Scientist: The target is a DUF3782 domain-containing protein from Gammaproteobacteria; the sequence may be just one domain of it.
Target sequence: MDKKSLQGMLNELKGRMLELIVYRELNRCRKTQKPILNFQQRLRPVVRPTSEQQALLAQCGEALFQDIVMNHYVSVPGQITEEIDVVAEGFDAESCWVLAFEVKNRAEKNLPSMTEAQLFVSKVDKLKQHKAQTGKAIKFVCPVYLSAEGFDAEIETWLHEQGVLTTDKAHWES
The binder is a 64-residue minibinder, and this is its starting sequence.
Starting design: MREYERAARGFRRSWRRFVRLLNRLERSDDPDDEGNFEKLLEEGEIMVRELERALKEQDREEER

Backbone model:
């Protein structure tokens, strides 16, 4: 087995383990029917959050979720199927809401690229289109990018401008 | 046999067990059994340490 293959396996394993940690916490909330404890404090701060971002944080922090899914597939007709790493879904008679995670667990020399950030925003757009087809009103879609070792500042700022919240392993596991 | 090759062989066995446990977790009606999560995370941490060790050994061999 060569070094490149071994590094690839390590990256995949570390990513899957961090996804499991996220899944476990969300599933505990589902099982106990409690919101995510201190949701806003588990995120990296947004500089000068808009009123929409403040509402999103409050709504998601008080929400209850009924389904937690790893490797959630999103299909939109005429487009390729995408995969979102961890998704929590909630609903009532009239509406639905979604919390969606992208998870990267790589060393500081391999922080998420702009291409990877753009890909996640594209996946979130497809998720919104998919949910709009259900006929229920969408209360919120809360996208979160979790990068274990953090972000380059320019990329994080861009994500926040796209309505994507950010976190790292230290904040999420606090 | 070099330490890297020994570690890689052990890793393949552990990886298959890890994937099997993960697939069972994903297919469970109630996949939140804390014992199963803890076991899966412990297996993963062991595998991470073994892979990191093997990568460091490979780096040393390439520098010689």
């Amino acid at each position: 087995m060569d070094k490149k293959s071994l590094q690839g396996m390590l990256n995949e394993l570390k990513g899957r383990m961090l996804e499991l940690i996220v899944y476990r916490e969300l599933n505990r909330c589902r099982k106990t029917q409690k919101p995510i404890l201190n949701f806003q404090q588990r995120l990296r701060p947004v500089v000068r959050p808009t009123s929409e971002q403040q509402a999103l944080l409050a709504q998601c922090g008080e929400a209850l979720f009924q389904d937690i899914v790893m490797n959630h597939y999103v299909s939109v007709p005429g487009q390729i199927t995408e995969e979102i790493d961890v998704v929590a879904e909630g609903f009532d008679a009239e509406s639905c809401w979604v919390l969606a995670f992208e998870v990267k667990n790589r060393a500081e020399k391999n922080l998420p690229s702009m291409t990877e950030a753009q890909l996640f925003v594209s996946k979130v757009d497809k998720l919104k289109q998919h949910k709009a087809q259900t006929g229920k009103a969408i209360k919120f879609v809360c996208p979160v990018y979790l990068s274990a070792e953090g972000f380059d500042a320019e990329i994080e700022t861009w994500l926040h401008e796209q309505g994507v919240l950010t976190t790292d392993k230290a904040h999420w596991e606090s | 046999m070099r330490e890297y090759e020994r570690a890689a062989r052990g890793f393949r066995r552990s990886w298959r067990r890890f994937v099997r446990l993960l697939n069972r977790l994903e297919r469970s009606d109630d996949p939140d059994d804390e014992g199963n999560f803890e076991k899966l995370l412990e297996e993963g941490e062991i595998m991470v340490r073994e892979l990191e060790r093997a990568l460091k050994e490979q780096d040393r061999e390439e520098e010689r």
Which part of the target does it face?

Colleague: Mostly one helical stretch near the target's start, from Lys3 to Lys31, plus Met1, Asp2 and Met70. It mixes greasy residues (Leu6, Leu10, Leu13, Met17, Leu20) with basic ones (Lys3, Arg16, Arg24, Arg28, Lys31). The binder meets it with two helices joined by a loop. Nobody has measured binding here: the structures and the effects of every replacement are computed by a structure prediction model.

Scientist: The first mutant is F37H+E45M, both on the binder's helix 2. How does it fare?

Colleague: It is a poorer predicted binder, so the starting design stays the incumbent. Phe37 rests on the target's Leu20, Tyr23 and Arg24; His37 keeps only the last two. Glu45 lies against Met17, which Met45 merely grazes. The binder's Glu34 also loses its salt bridge with Arg24. Histidine, polar and sometimes positively charged, may suit a site beside Arg24 badly, but the two replacements aren't separated.

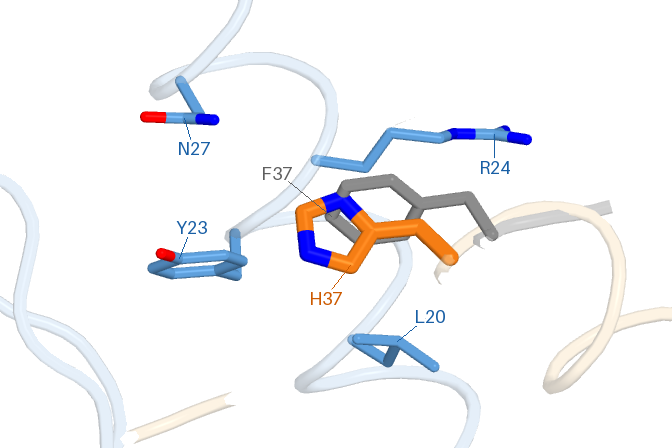
F37H in close-up with the target's Leu20, Tyr23, Arg24 and Asn27; the old side chain is gray, the new one orange and the target's residues blue. These views use one predicted model apiece and draw its polar contacts as dashes; the text follows the consensus of the predictions, so the two can differ.

Scientist: And E45S+L51K, again on helix 2?

Colleague: Computed binding drops a long way, and the incumbent stands. Glu45 touches Met17 and Leu51 sits on Leu6 and Leu10, but the model can't place either new side chain with confidence. Lysine's charge is probably a bad match for those two leucines. How much Ser45 adds to the damage is unknown.

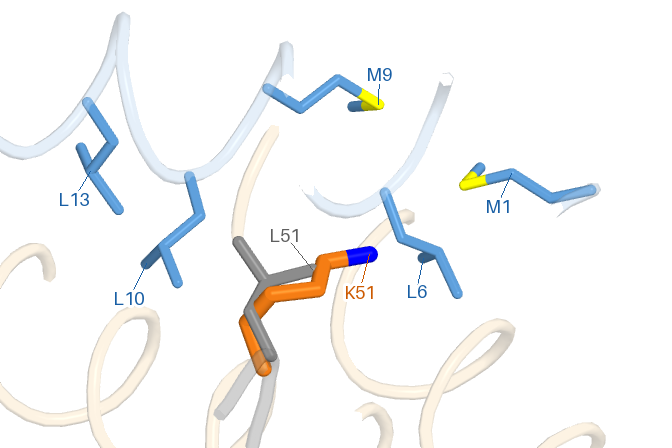
L51K in close-up, with Met1, Leu6, Met9, Leu10 and Leu13 of the target.

Scientist: Now helix 1, with three replacements: R12Q+V19N+E26L.

Colleague: This mutant is a better predicted binder and becomes the incumbent, carrying Gln12, Asn19 and Leu26 forward. Glu26 had a salt bridge with Arg16 and a contact with Met70; Leu26 lies against Tyr23 instead. Gln12 only brushes Met1, where Arg12 packed, and position 19 has no steady contact either way. Contacts from Tyr4 and Leu51 to Leu6, and from Glu38 to Arg24, disappear. Greasy leucine may suit the ring of Tyr23, but the contacts explain the gain only in part, and no single replacement can claim it.

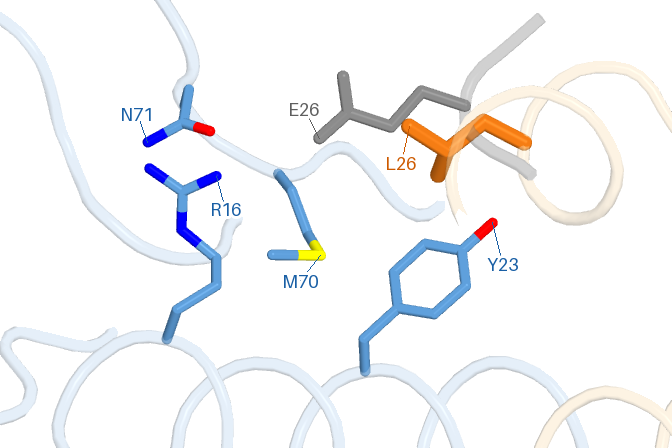
E26L in close-up, with Arg16, Tyr23, Met70 and Asn71 of the target.

Scientist: On that background, what does E34D+E42R do on helix 2?

Colleague: Very little: predicted binding is about level, and the incumbent is kept. Asp34 holds the same salt bridges to Arg24 and Arg28 as Glu34, and residue 42 has no steady target contact before or after. Elsewhere Phe11 gains Leu13, Glu38 gains Arg24 and Val48 gains Lys14. The likely reason for the small effect is that aspartate preserves the negative charge facing two arginines.

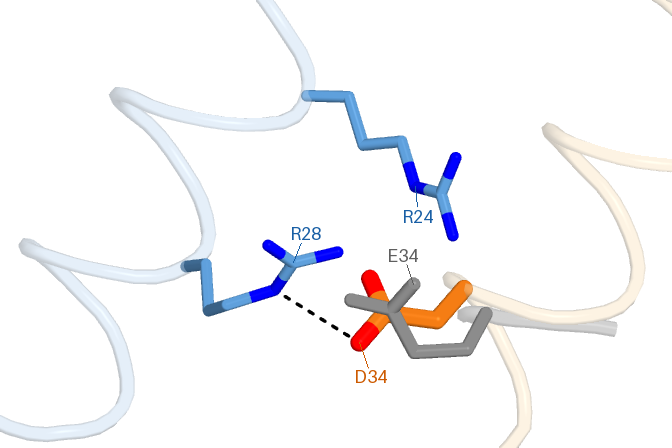
E34D in close-up, with the target's Arg24 and Arg28.

Scientist: Next is F18L+L41I, one replacement on each helix.

Colleague: Computed binding goes down, so neither is kept. Phe18 packs against Leu13, while Leu18 just skims Leu13 and Met17. Ile41 stays on Leu20 but exchanges Ile21 for Arg24. The same three contacts appear elsewhere as in the previous mutant, without rescuing this one. Leucine is smaller than phenylalanine and perhaps covers the greasy surface less well, though Ile41 may share the blame.

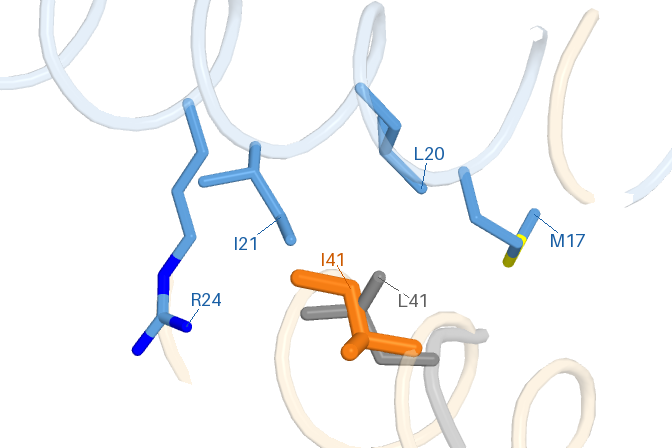
L41I in close-up, with Met17, Leu20, Ile21 and Arg24 of the target.

Scientist: What about E34P+L40F+E62A, all on helix 2?

Colleague: It is a far poorer predicted binder, and the incumbent remains. Pro34 has no steady contact, so the salt bridges to Arg24 and Arg28 are gone. Ala62 loses the one to Lys3, and the binder's Asp33 lets go of Lys31. Phe40 still covers Leu20, as Leu40 does, and Tyr4 gains Leu6. Giving up so many opposite-charge pairs at once is a plausible cause, but three replacements came together.

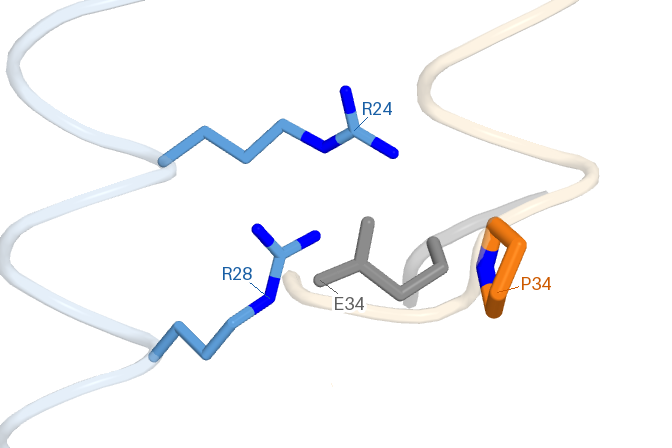
E34P in close-up, with the target's Arg24 and Arg28.

Scientist: Then Y4F+A54T, near the start of helix 1 and late in helix 2.

Colleague: Predicted binding improves, and Phe4 and Thr54 join the incumbent. Tyr4 only skims Met1, whereas Phe4 settles on Asp2, Lys3 and Leu6. Thr54 grazes Leu6 just as Ala54 did. Leu51 regains Leu6, Val48 reaches Lys14, and Glu52 forms a salt bridge with Lys14. Phenylalanine lacks tyrosine's hydroxyl, which may suit it better to Leu6, but the pair was never split.

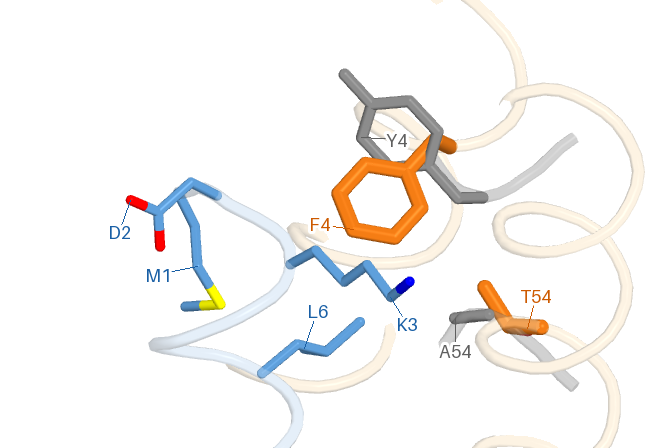
Y4F and A54T in close-up, with Met1, Asp2, Lys3 and Leu6 of the target.

Scientist: How does E34D+L41P compare, back on helix 2?

Colleague: It comes out as a poorer predicted binder, and the incumbent holds. Asp34 has no steady contact this time, losing Arg24 and Arg28. Pro41 stays on Leu20 and Ile21 but trades Met17 for Arg24. Glu38 partly compensates, with a backbone hydrogen bond to Arg24, packing on that residue and a salt bridge with Arg28; Ala8 loses Met1. Proline generally fits badly inside a helix, which may be what disturbs this stretch.

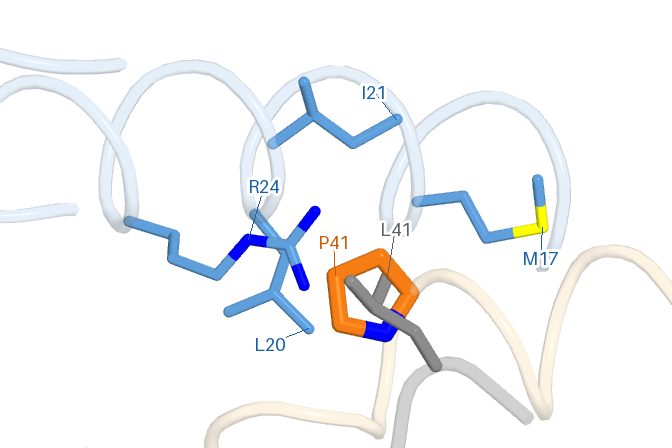
L41P in close-up, with Met17, Leu20, Ile21 and Arg24 of the target.

Scientist: And L40R+L55Y, further along the same helix?

Colleague: Computed binding falls sharply; the incumbent is unchanged. Leu40 covers Leu20, which Arg40 hardly meets. Tyr55 keeps Gln7 but gives up Leu6 for Lys3. A charged arginine is probably a poor partner for Leu20, especially near the target's own arginines. The share due to Tyr55 can't be told.

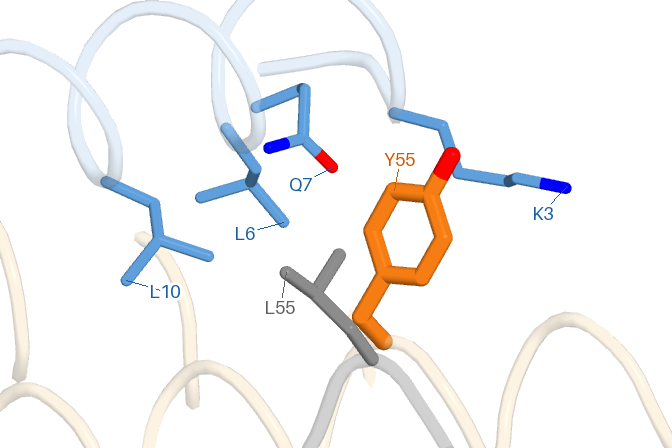
L55Y in close-up, with the target's Lys3, Leu6, Gln7 and Leu10.

Scientist: Q12L+G44L puts a leucine on each helix. What is the outcome?

Colleague: A large loss in predicted binding, so Gln12 and Gly44 stay. In the incumbent, Gln12 touches both Met1 and Met9; Leu12 keeps only Met1. Gly44 barely meets Leu13 and Met17, while Leu44 packs on both. Yet Phe18 loses Leu13 and Leu40 loses Leu20. The added bulk at 44 may be pushing its neighbours off the surface, though Leu12 could contribute.

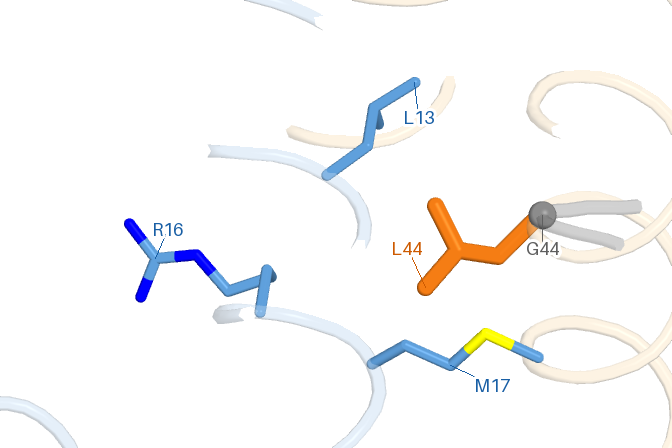
G44L in close-up, with Leu13, Arg16 and Met17 of the target.

Scientist: Next, F37A+L51I on helix 2.

Colleague: This one is a better predicted binder, and Ala37 and Ile51 are carried forward. Phe37 had Leu20, Tyr23 and Arg24; Ala37 retains only Arg24. Ile51 holds Leu6 and Leu10 exactly as Leu51 did, as expected of an equally greasy side chain. Phe18 adds Met17. That single new contact doesn't really explain the gain, and the two replacements can't be ranked.

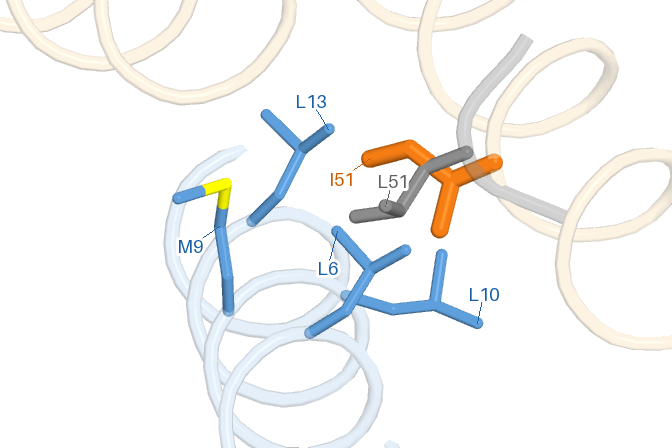
L51I in close-up, with the target's Leu6, Met9, Leu10 and Leu13.

Scientist: Does P31R+M47L, in the loop and on helix 2, change anything?

Colleague: Hardly; the prediction is about the same, and the incumbent is retained. Pro31 only grazes the target's Lys31, and Arg31 has no steady contact. Leu47 sits on Leu13 as Met47 does, presumably because both are greasy.

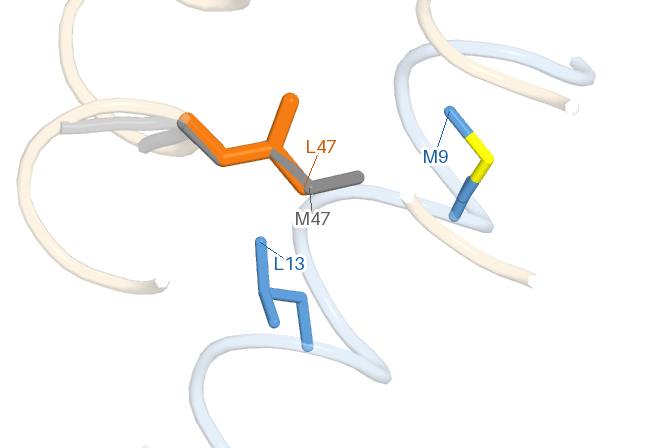
M47L in close-up, with Met9 and Leu13 of the target.

Scientist: L22A+E34L touches both helices. Where does it land?

Colleague: Below the incumbent, as a poorer predicted binder. Ala22 still reaches Leu20. Leu34 rests on Asn27 and Arg28, but the salt bridge with Arg28 and the packing on Arg24 are lost. Phe18 gains Arg16 and Leu20, and Asn19 gains a hydrogen bond to Arg16, while Gln12 drops Met9 and Ala37 drops Arg24. Leucine has neither charge nor any polar group to offer the arginines, a possible cause, though Ala22 isn't ruled out.

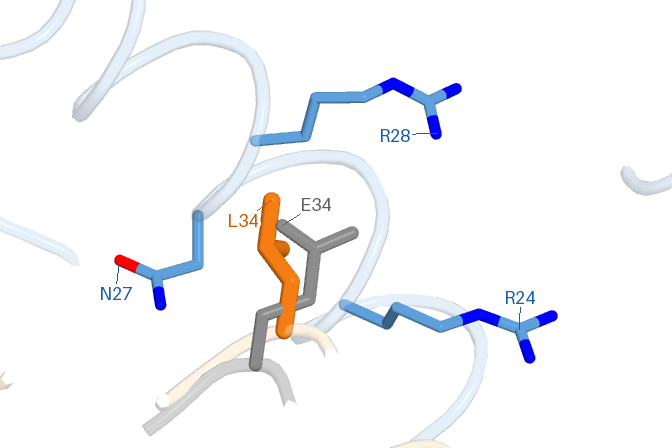
E34L in close-up, with the target's Arg24, Asn27 and Arg28.

Scientist: Then A8M+G44W, two larger side chains.

Colleague: Predicted binding is much weaker, and both replacements are dropped. Ala8 sits on Met1 and Gly44 lightly touches Leu13 and Met17, but neither Met8 nor Trp44 gets a position the model trusts. Too much bulk is the likely problem, and Leu44 earlier fits that reading, though Met8 is untested alone.

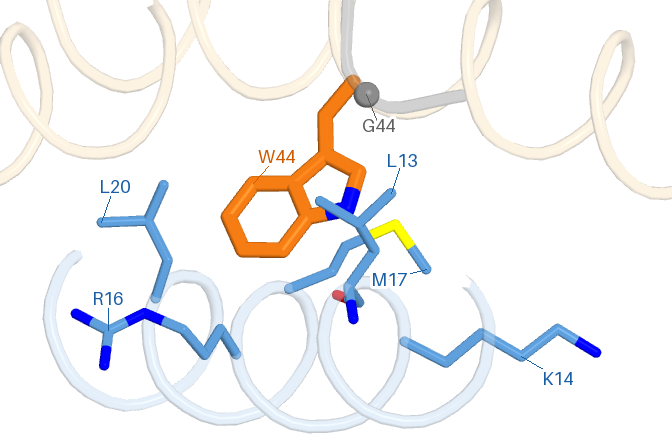
G44W in close-up, with Leu13, Lys14, Arg16, Met17 and Leu20 of the target.

Scientist: And P31A+M47F?

Colleague: No real difference in computed binding, so the incumbent is kept. Phe47 stays on Leu13. Ala31 makes a backbone hydrogen bond to the target's Lys31, as does the binder's Asp30, and Leu25 gains Tyr23, while Gln12 loses Met9. Position 47 seems to accept greasy side chains of different shapes.

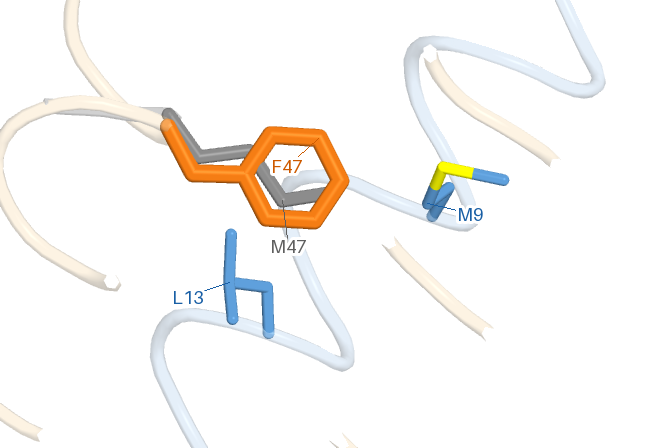
M47F in close-up, with the target's Met9 and Leu13.

Scientist: What does D33E+I51N do, with both replacements on helix 2?

Colleague: The prediction stays about level, and nothing is carried over. Glu33 loses Asp33's salt bridge with Lys31, and Asn51 keeps Leu10 but not Leu6. Phe11 picks up Leu10 and Pro31 picks up Tyr23, which may offset those losses. Asparagine is polar but uncharged, perhaps why it is tolerated here when lysine came with a heavy loss.

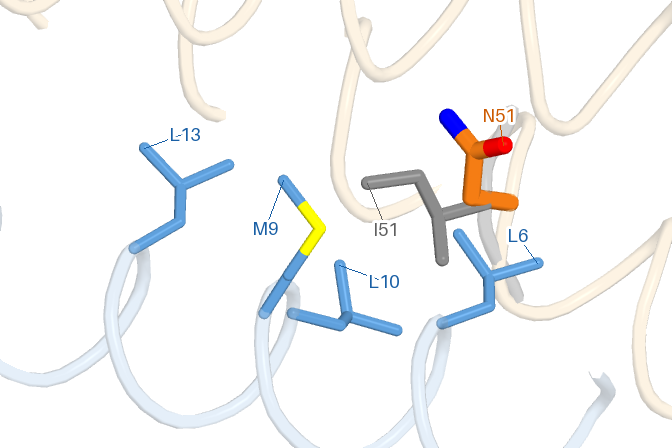
I51N in close-up, with Leu6, Met9, Leu10 and Leu13 of the target.

Scientist: Now R27A+P31R+E34D, spread from helix 1 to helix 2.

Colleague: Again roughly equal in predicted binding, so the incumbent stays. Residue 27 has no steady contact before or after, and Arg31 skims Lys31 just as Pro31 does. Asp34 keeps the salt bridge and packing on Arg28 but no longer packs on Arg24. Retaining the acid's charge probably limits the effect.

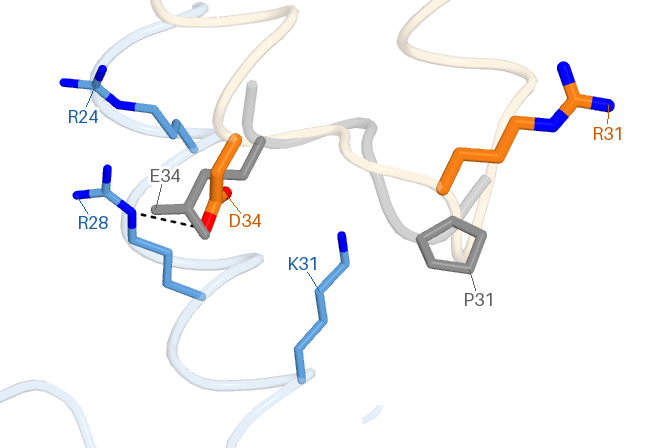
E34D and P31R in close-up, with the target's Arg24, Arg28 and Lys31.

Scientist: How about D30Y+E34Y, which brings in two tyrosines?

Colleague: It matches the incumbent closely in predicted binding and doesn't replace it. Tyr30 loses a glancing touch on Lys31. Tyr34 still packs on Arg24 and Arg28, without the salt bridge. Asp32 takes over the salt bridge to Lys31 from Asp33, Leu25 gains Tyr23, and Phe18 loses Met17. An aromatic ring can lie favourably against arginine, which may make up for the missing charge.

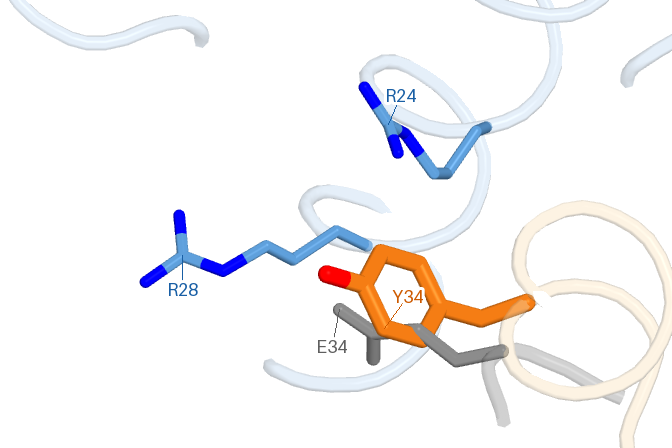
E34Y in close-up, with Arg24 and Arg28 of the target.

Scientist: And E45R+L55A+E62I, all on helix 2?

Colleague: A far poorer predicted binder; the incumbent is unchanged. Arg45 still packs on Met17. Ala55 loses Lys3, Leu6 and Gln7, and Ile62 loses the salt bridge with Lys3. Phe4 also lets go of Asp2, and Ala8 of Met1. Alanine is probably too small to fill leucine's place, but the three effects can't be separated.

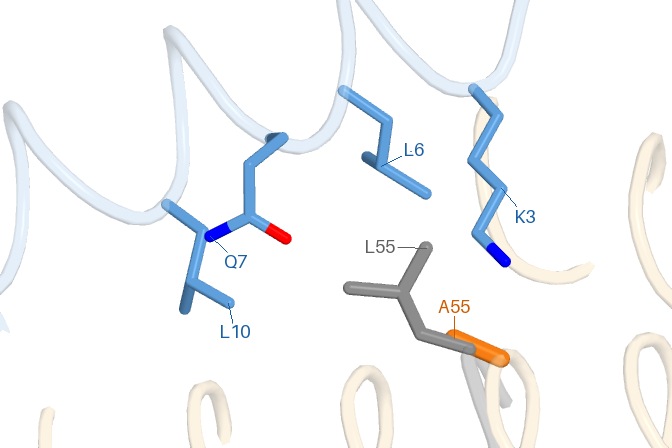
L55A in close-up, with the target's Lys3, Leu6, Gln7 and Leu10.

Scientist: So which design ends up best?

Colleague: The one carrying Y4F, R12Q, V19N, E26L, F37A, L51I and A54T. It is a far better predicted binder than the starting design, and its modelled interface is confident.
Final design: MREFERAARGFQRSWRRFNRLLNRLLRSDDPDDEGNAEKLLEEGEIMVREIERTLKEQDREEER

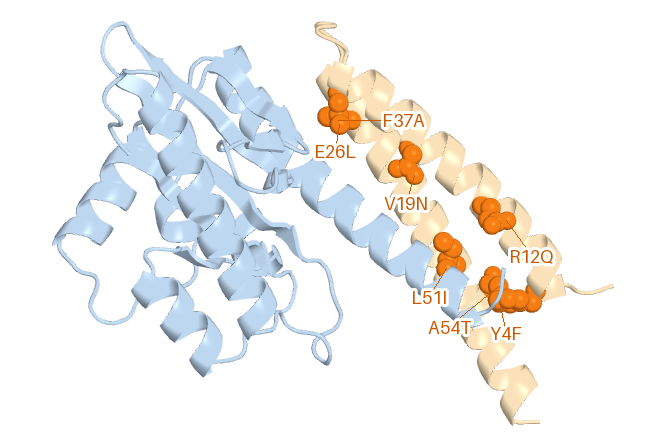
The whole final complex, with the target pale blue, the binder pale orange and the side chains that differ from the start shown as orange spheres.

Scientist: What does this target want from a binder, then?

Colleague: The predictions favor a greasy core with acids around it. Phe4, Phe11, Trp15, Phe18, Leu40, Leu41, Met47, Val48, Ile51 and Leu55 cover the run from Leu6 to Leu20. Position 47 takes methionine, leucine or phenylalanine about equally. Position 51 suits leucine or isoleucine and tolerates asparagine, but lysine came with a large loss. Leu40 and Leu55 look worth keeping, though their replacements were only tried in company.

Around that core, acids answer the basic residues: Glu34 and Glu38 face Arg24 and Arg28, Glu52 faces Lys14, and Asp59 and Glu62 face Lys3. At 34, aspartate or tyrosine can stand in, while leucine and proline appeared only in losing mutants. Both mutants that removed Glu62 fell far, always alongside other changes. Asp33's bridge to Lys31 seems dispensable.

Leu26 against Tyr23 and Phe4 near Leu6 arrived with gains, as did the small Ala37, whereas histidine at 37 came with a loss. What to avoid is bulk at Gly44, charge pressed onto the leucines, and proline within helix 2. Those cautions rest on combined replacements, so each deserves a test by itself.